The starting design is a 78-residue helical minibinder that lies against the S1 motif domain of polyribonucleotide nucleotidyltransferase from Chlorobium phaeobacteroides. Every structure and outcome here is computed, and none has been measured.

Target sequence: GNTYLGKVRDIRDELGAFVEFLPKTDGLVHISEISKERVTKVSDHLKVGDRVKVKLVDIRKDPRTGKNRFALSIK

Starting binder: SKRLQRQLISITEDLIWLSFDENKDEGIKKQLEDIIKTLERIIKRGASKEDLATAKMSLRNAKKFAREYERAIAAANN

Modelled complex:
């Protein structure tokens, strides 16, 4: 998928990070997609406001809302 | 197994998306309850050390989000 310059919007330390990668469009970087090495705490690697290069790796429909979920990777 | 690992990744993605949802509704509560039951079954059935650690971490977070949801509802009713 395509690569974008994203901005970290929010963090869940054990789970992952929300990154705005297009105008008003957020995607999710799963904690396993932050580094090739094991990451146990997202905030050790990212902070809100960081500019990060992300790759769009999947698009799925949210089963509850019907909105698109964008899966991103920093690796 | 790879099937269990994919299931656990999917559950984690659902938990993260739910945690960022601004609307707290009955759909979220039901989805969290279903996730908790699924994780409890996985833990009871057993798995590799790594998969159990992931399942237990996800269960802790799902229960945390469920408690946060219940508190938000209680506060709105007061």
């Amino acid at each position: 998928g395509n690569t974008y310059l994203g901005k970290v919007r929010d963090i869940r330390d054990e789970l992952g990070a929300f990154v705005e990668f297009l105008p008003k469009t957020d995607g999710l970087v799963h904690i396993s997609e932050i580094s090739k090495e094991r990451v146990t705490k997202v905030s050790d690697h990212l902070k809100v406001g960081d500019r990060v290069k992300v790759k769009l790796v999947d698009i799925r429909k949210d089963p509850r809302t019907g909105k698109n979920r964008f899966a991103l990777s920093i690796k | 197994s790879k099937r269990l690992q994919r299931q656990l990744i999917s559950i984690t993605e659902d938990l993260i998306w739910l945690s960022f949802d601004e609307n707290k509704d009955e759909g979220i509560k039901k989805q969290l309850e279903d996730i908790i039951k699924t994780l409890e079954r996985i833990i009871k059935r057993g798995a590799s050390k790594e998969d159990l650690a992931t399942a237990k971490m996800s269960l802790r977070n799902a229960k945390k989000f469920a408690r946060e949801y219940e508190r938000a509802i209680a506060a709105a009713n007061n």

The binder's first helix supplies most of the interface. Its I9, T12, I16, W17 and F20 cover a surface that includes target L15, F18, L28 and H30, while its E13 and D14 form salt bridges with target R60 and R69, respectively. The following loop and helix 2 meet target R64, and helix 3 rests against target E14 and L15. Each mutation is made in the binder and judged against the baseline, the best design so far.

Binder Q31, on helix 2, only grazes target R64. What does Q31→M do?

Result: The modelled interface is about the same, and Q31 stays. Methionine rests against target R64, but this added contact appears to be worth little.

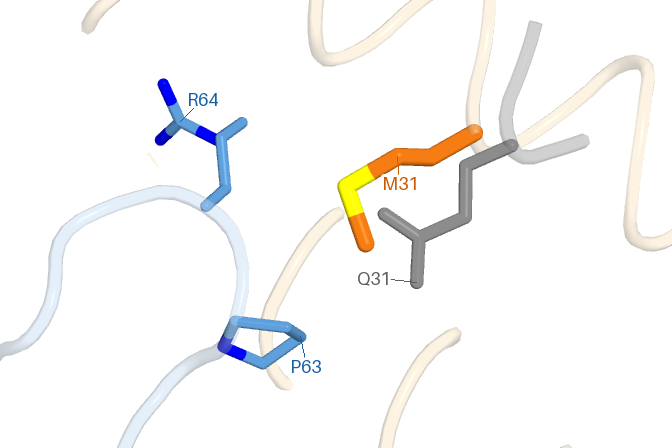
Q31→M beside target P63 and R64, with the old side chain in gray, the new one in orange and target residues in blue. In every panel, a dashed line is a polar contact in that particular model; a bond that most other predictions lack is treated as absent in the text.

Binder F20, on helix 1, lies against target D10, R12 and F18. How does F20→R fare?

Result: The modelled interface improves, and R20 enters the baseline. Arginine keeps the contact with target F18 and forms a salt bridge with target D26. Charged residues surround F18, so a side chain that can both touch the ring and bond with its neighbours probably suits the site better than a purely nonpolar one.

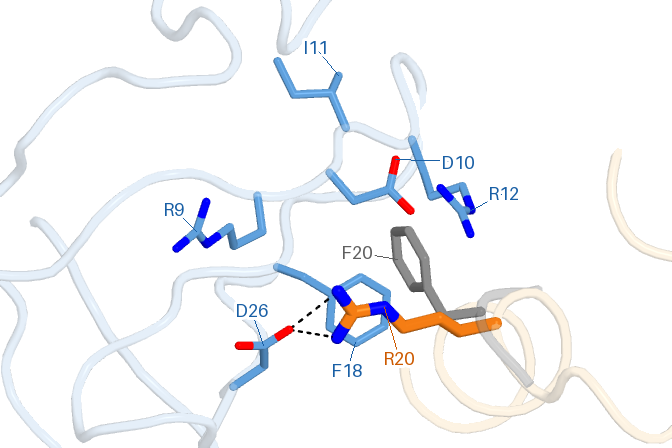
F20→R among target D10, R12, F18 and D26.

Earlier on helix 1, binder I9 touches target H30. What follows from I9→Y?

Result: This design becomes the baseline, as the modelled interface improves. Tyrosine still touches target H30 and also hydrogen-bonds to target E33, while binder R20 gains a salt bridge with target D10. The longer reach and polar tip of tyrosine may account for the gain.

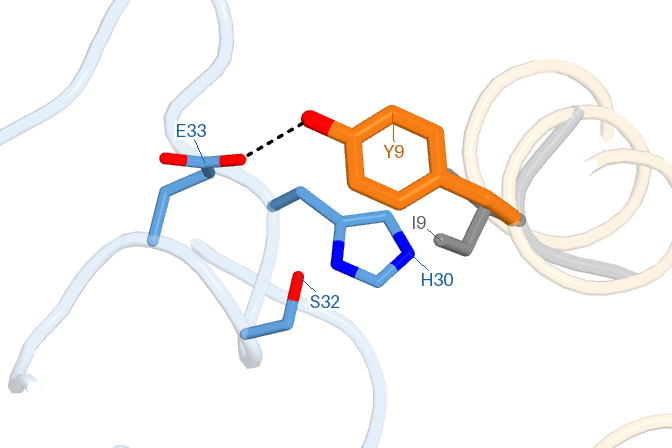
I9→Y with target H30, S32 and E33.

Binder R60, on helix 3, forms a salt bridge with target E14. What happens with R60→E?

Result: The modelled interface deteriorates, so the baseline keeps arginine. Glutamate finds no lasting partner on the target, and binder M57 loses contact with target L15. The likely cause is the charge reversal, which removes the salt bridge and puts one acid near another.

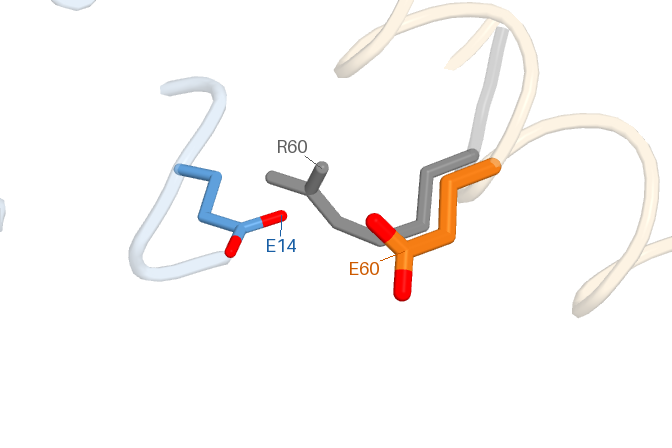
Binder R60→E near target E14.

Binder R20 pairs with target D10 and D26 and leans on target F18. How does R20→M compare?

Result: With methionine the modelled interface deteriorates, and R20 stays. The new side chain touches target D10, R12 and F18, as the original phenylalanine does, but makes no salt bridge. This suggests that filling the space is less useful without a polar bond to the surrounding charges.

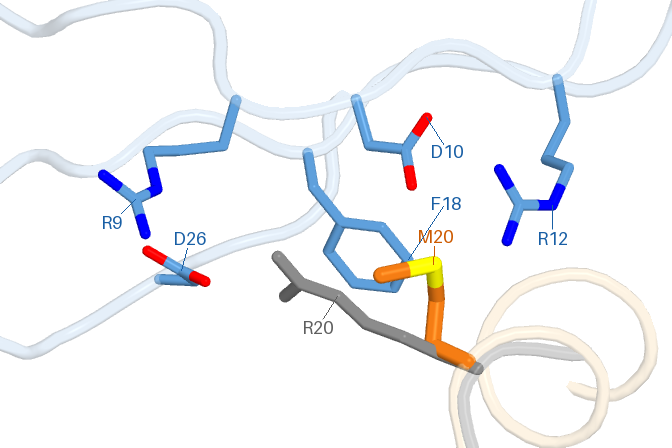
R20→M with target D10, R12, F18 and D26.

Binder L15, on helix 1, makes only glancing contact with the target's own L15. What is the effect of L15→V?

Result: Little changes in the modelled interface, and leucine is retained. Valine is just as marginal a contact, which may be why shortening the side chain matters little. A salt bridge between binder E50 and target R38 disappears without evident cost.

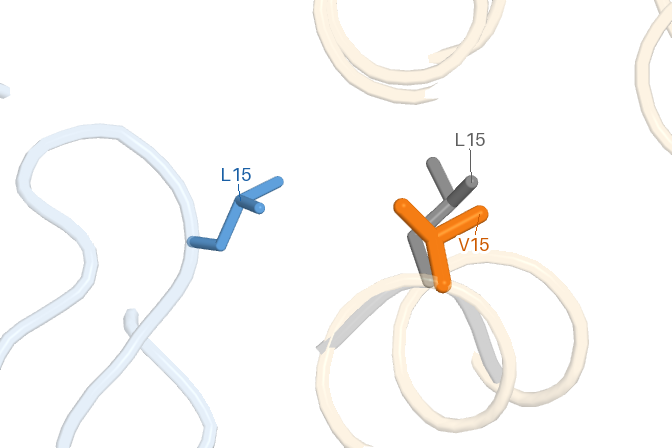
Binder L15→V next to target L15.

Binder R20 still links target D10 and D26 while touching target F18. What does R20→P do?

Result: The modelled interface deteriorates sharply, and the mutation is dropped. Proline has no stable contact with the target. Binder Y9 also loses its hydrogen bond to target E33, and binder D21 its salt bridge with target R64. Proline lacks the backbone NH used in helical hydrogen bonding, so besides removing arginine's contacts it probably distorts the end of helix 1.

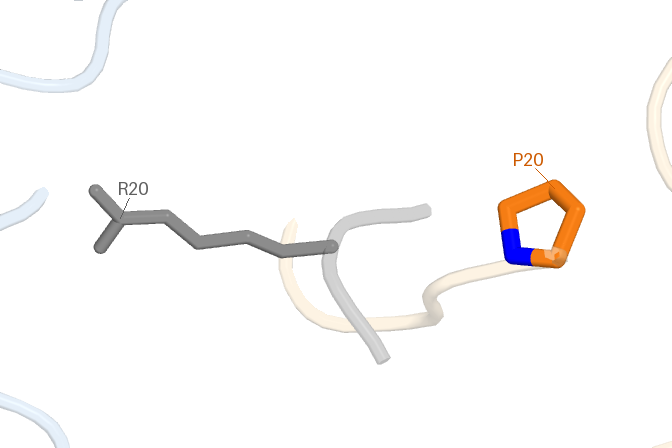
R20→P, with the old binder laid onto the new pose and no target residue close enough to draw.

Binder I28, on helix 2, sits against target R64. How does I28→G turn out?

Result: The modelled interface improves greatly, and G28 is carried forward. Glycine hardly reaches target R64, but binder N23 now hydrogen-bonds to that arginine, and binder S19 settles against target R12. Meanwhile binder Y9, R20 and D21 lose their bonds to target E33, D10 and R64, respectively. Removing bulk may let the binder seat differently, though these contacts do not explain so large a gain.

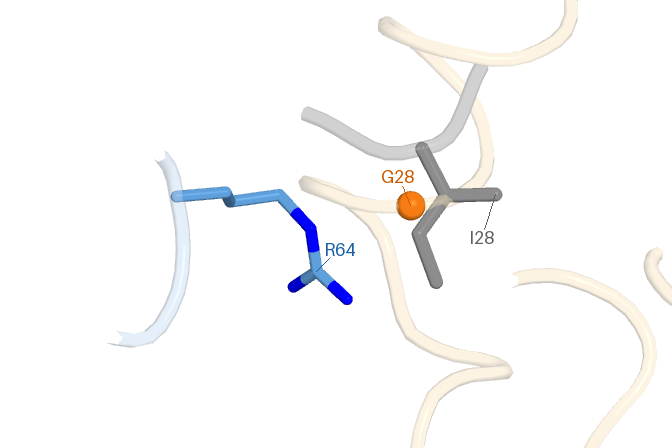
I28→G beside target R64.

On helix 3, binder M57 touches target E14 and L15. What comes of M57→K?

Result: The modelled interface holds roughly level, and M57 remains. Lysine touches target E14 without forming a salt bridge and gives up target L15. That nonpolar contact seems dispensable.

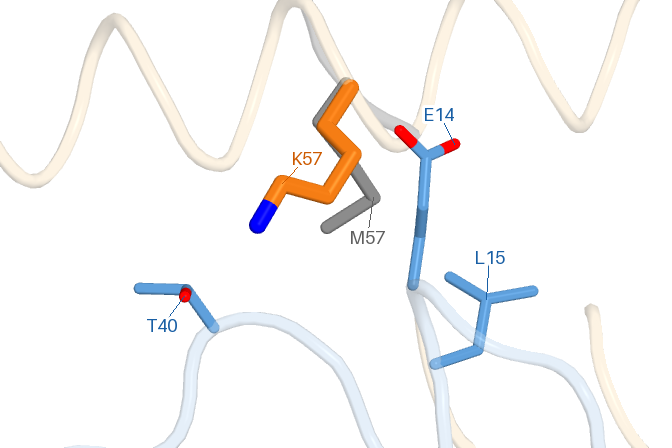
M57→K with target E14, L15 and T40.

Binder F65, also on helix 3, rests on target L15. How does F65→Y compare?

Result: There is no appreciable change in the modelled interface, so F65 stays. Tyrosine keeps the same contact, and its hydroxyl apparently adds little. Elsewhere, binder Y9 and D21 regain their bonds to target E33 and R64, while binder N23 loses its bond to target R64.

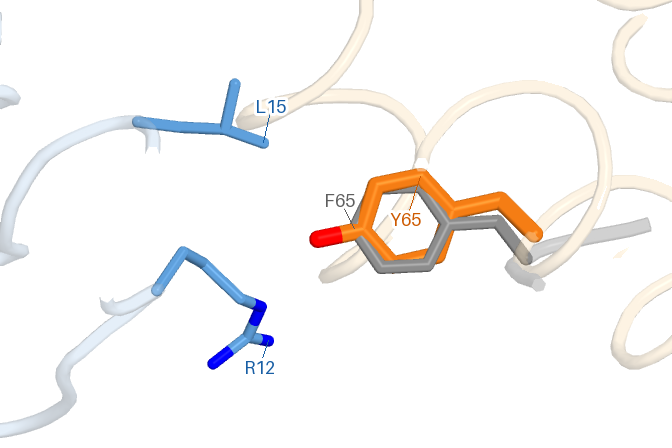
F65→Y near target R12 and L15.

Binder I16, on helix 1, sits among the nonpolar target residues L15, F18 and L28. What does I16→L do?

Result: The modelled interface improves, and L16 joins the baseline. Leucine keeps target L15 and F18 and exchanges target L28 for R12 and G16. Binder W17 leaves target F18 and hydrogen-bonds to target D62, binder Y9 bonds to target E33, and the L15 residues of the two chains meet. Binder N23 and M57 lose their links to target R64 and L15. Leucine and isoleucine are the same size but branch differently, so shape is the likely reason, perhaps helped by leucine's greater preference for helices.

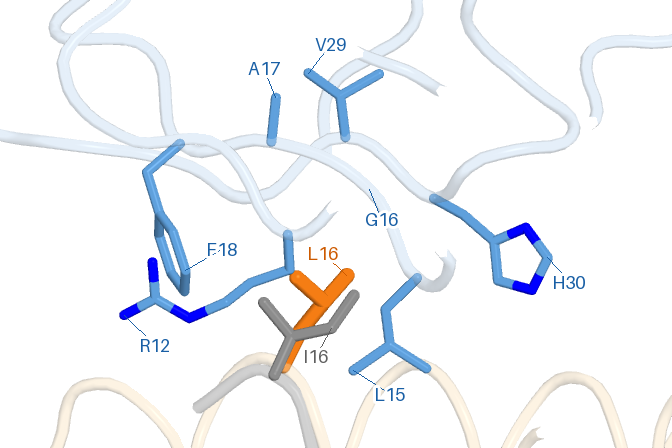
I16→L among target R12, L15, G16 and F18.

Binder W17 now hydrogen-bonds to target D62 and lies along target K67 and R69. What happens with W17→Y?

Result: The modelled interface is much as before, and W17 is kept. Tyrosine retains target R69 and trades the other partners for target F18 and L28. Binder Q31 gains a hydrogen bond to target R64 as binder Y9 loses its own to target E33. Either aromatic ring seems able to find a comparable resting place.

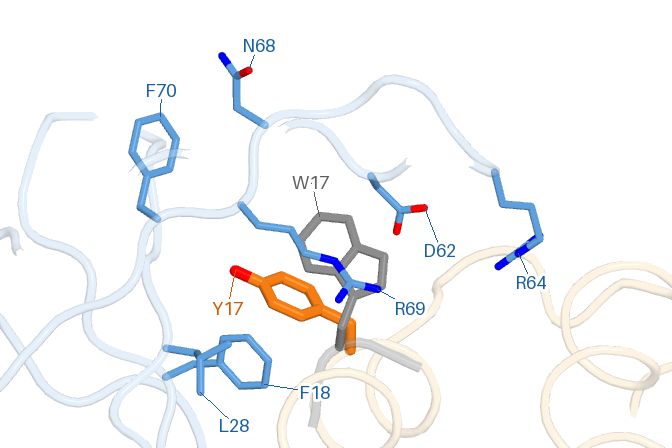
W17→Y with target F18, L28, D62 and R69.

In this baseline, binder R20 again has salt bridges with target D10 and D26 and touches target F18. How does R20→Y fare?

Result: The modelled interface stays about even, leaving R20 in place. Tyrosine touches the same target residues and hydrogen-bonds to D26, so a neutral polar group can apparently stand in for the charge. Among other shifts, binder L16 and W17 gain packing contacts, while binder Y9 and E13 lose their bonds to target E33 and R60.

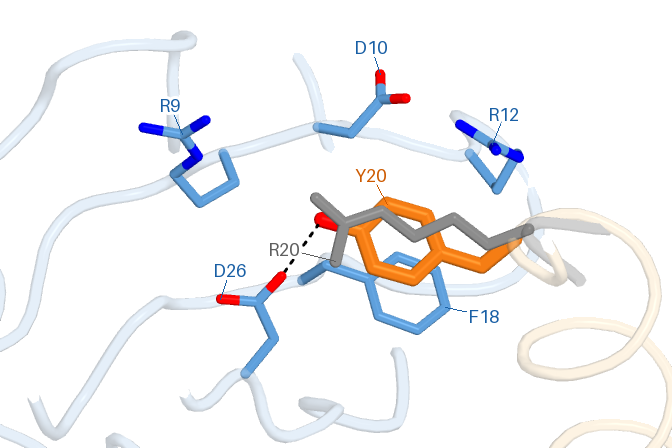
R20→Y among target D10, R12, F18 and D26.

Binder L16 fits against target R12, L15, G16 and F18. What is the effect of L16→F?

Result: The modelled interface deteriorates, and leucine stays. Phenylalanine keeps those contacts and adds target A17 and L28, but binder W17 loses target D62, the two L15 residues part, and binder R20 comes close to the like charge of target R12. The larger ring probably unsettles its neighbours, at a cost that outweighs the extra contact.

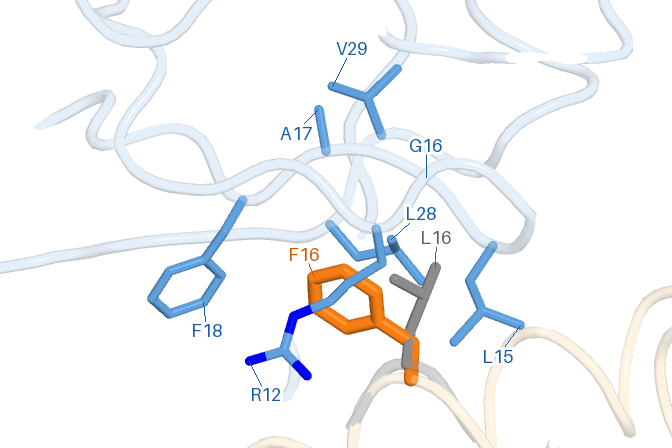
L16→F with target R12, L15, G16, A17, F18 and L28.

Binder M57 at this point touches only target E14. What follows from M57→R?

Result: The baseline stands, with the modelled interface essentially unchanged. Arginine also touches target E14 but lies near the positive charge of target R38. Attraction and repulsion may offset each other, or the position may simply contribute little.

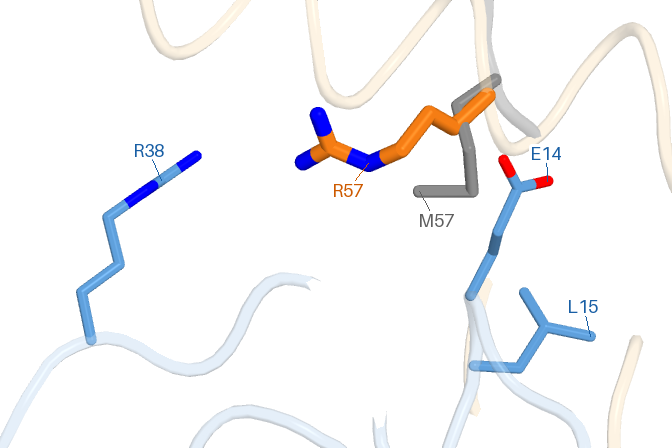
M57→R near target E14, L15 and R38.

Binder S19, on helix 1, lies against target R12 and holds it through hydrogen bonds, including one involving the backbone. What does S19→E do?

Result: The modelled interface comes out about equal, and S19 is retained. Glutamate replaces those contacts with a salt bridge to the same arginine, plausibly an even exchange. Nearby contacts shuffle, with binder W17 moving from target D62 to F18 and binder L16 reaching target L28.

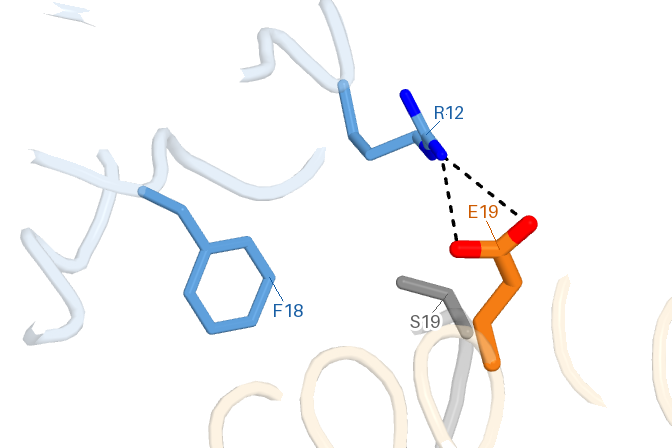
S19→E beside target R12 and F18.

Binder R20 offers a positive charge to target D10 and D26, next to target F18. How does R20→D turn out?

Result: The modelled interface is largely unaffected, and R20 remains. Aspartate still touches target F18 and forms salt bridges with target R9 and R12, although it sits near the like charge of target D26. This patch carries both acids and bases, which probably lets either charge find partners.

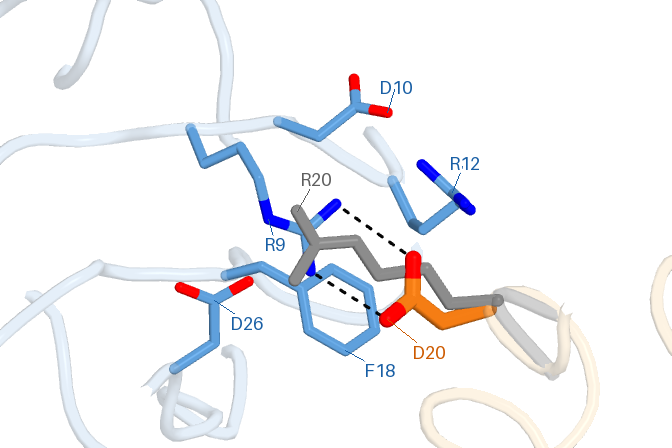
R20→D among target R9, D10, R12, F18 and D26.

The ring of binder F65 contacts target L15. What comes of F65→L?

Result: No clear difference appears in the modelled interface, and F65 is kept. Leucine makes no persistent target contact. Binder L16, N23 and N61 gain contacts, while binder S19, R20 and D21 each give up a polar one. The ring appears inessential, though these shifts may mask its loss.

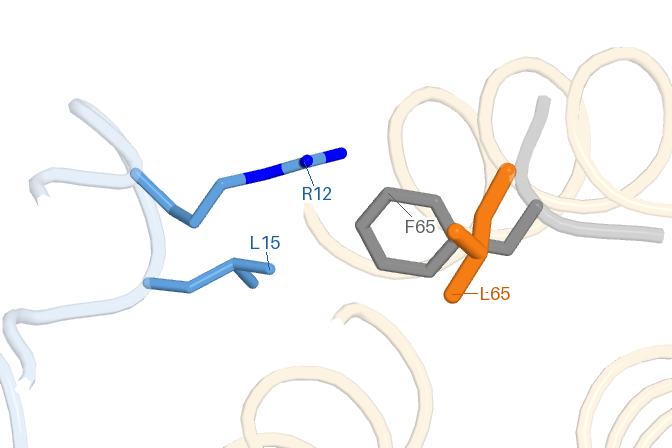
F65→L near target R12 and L15.

Binder R60 still pairs with target E14. How does R60→K compare?

Result: The modelled interface holds steady, and arginine stays. Lysine preserves the salt bridge with target E14, suggesting that the positive charge matters more than which side chain carries it.

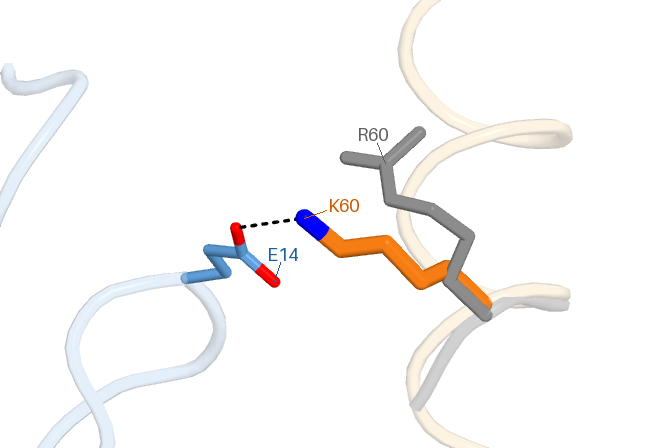
Binder R60→K beside target E14.

The best design overall is the baseline carrying I9→Y/I16→L/F20→R/I28→G. Its modelled interface is far better than that of the starting design and is predicted with confidence.

Final binder: SKRLQRQLYSITEDLLWLSRDENKDEGGKKQLEDIIKTLERIIKRGASKEDLATAKMSLRNAKKFAREYERAIAAANN

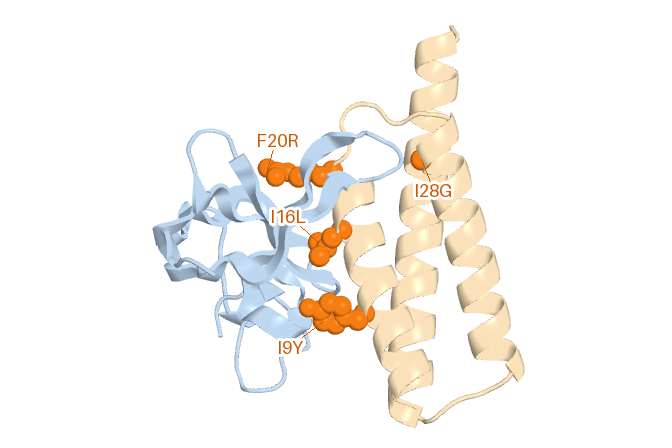
The whole final complex, with the target in pale blue, the binder in pale orange and the side chains that differ from the start as orange spheres.

For this target, the predictions favor a binder whose first helix covers the nonpolar patch around target L15 and F18 and bonds to the charged residues around it. At binder position 16, leucine does better than either isoleucine or the bulkier phenylalanine. Position 20 calls for a side chain that touches target F18 and makes a polar bond nearby: arginine, tyrosine and aspartate perform alike, while phenylalanine and methionine trail arginine. Tyrosine is preferred to isoleucine at position 9, facing target H30 and E33. Position 17 accepts tryptophan or tyrosine, and position 19 accepts serine or glutamate as a partner for target R12.

Beyond that helix, the predictions strongly favor glycine over isoleucine at binder position 28, near target R64, for reasons that remain uncertain. They also favor a positive charge at binder position 60, opposite target E14. Binder positions 15, 31, 57 and 65 tolerate the mutations tried. Binder E13, D14, D21, D25 and E50 pair with target arginines in the final model, but their importance is untested. The binder changes to avoid are a bulky ring at 16, a purely nonpolar side chain at 20, an acid at 60 and, above all, proline at 20.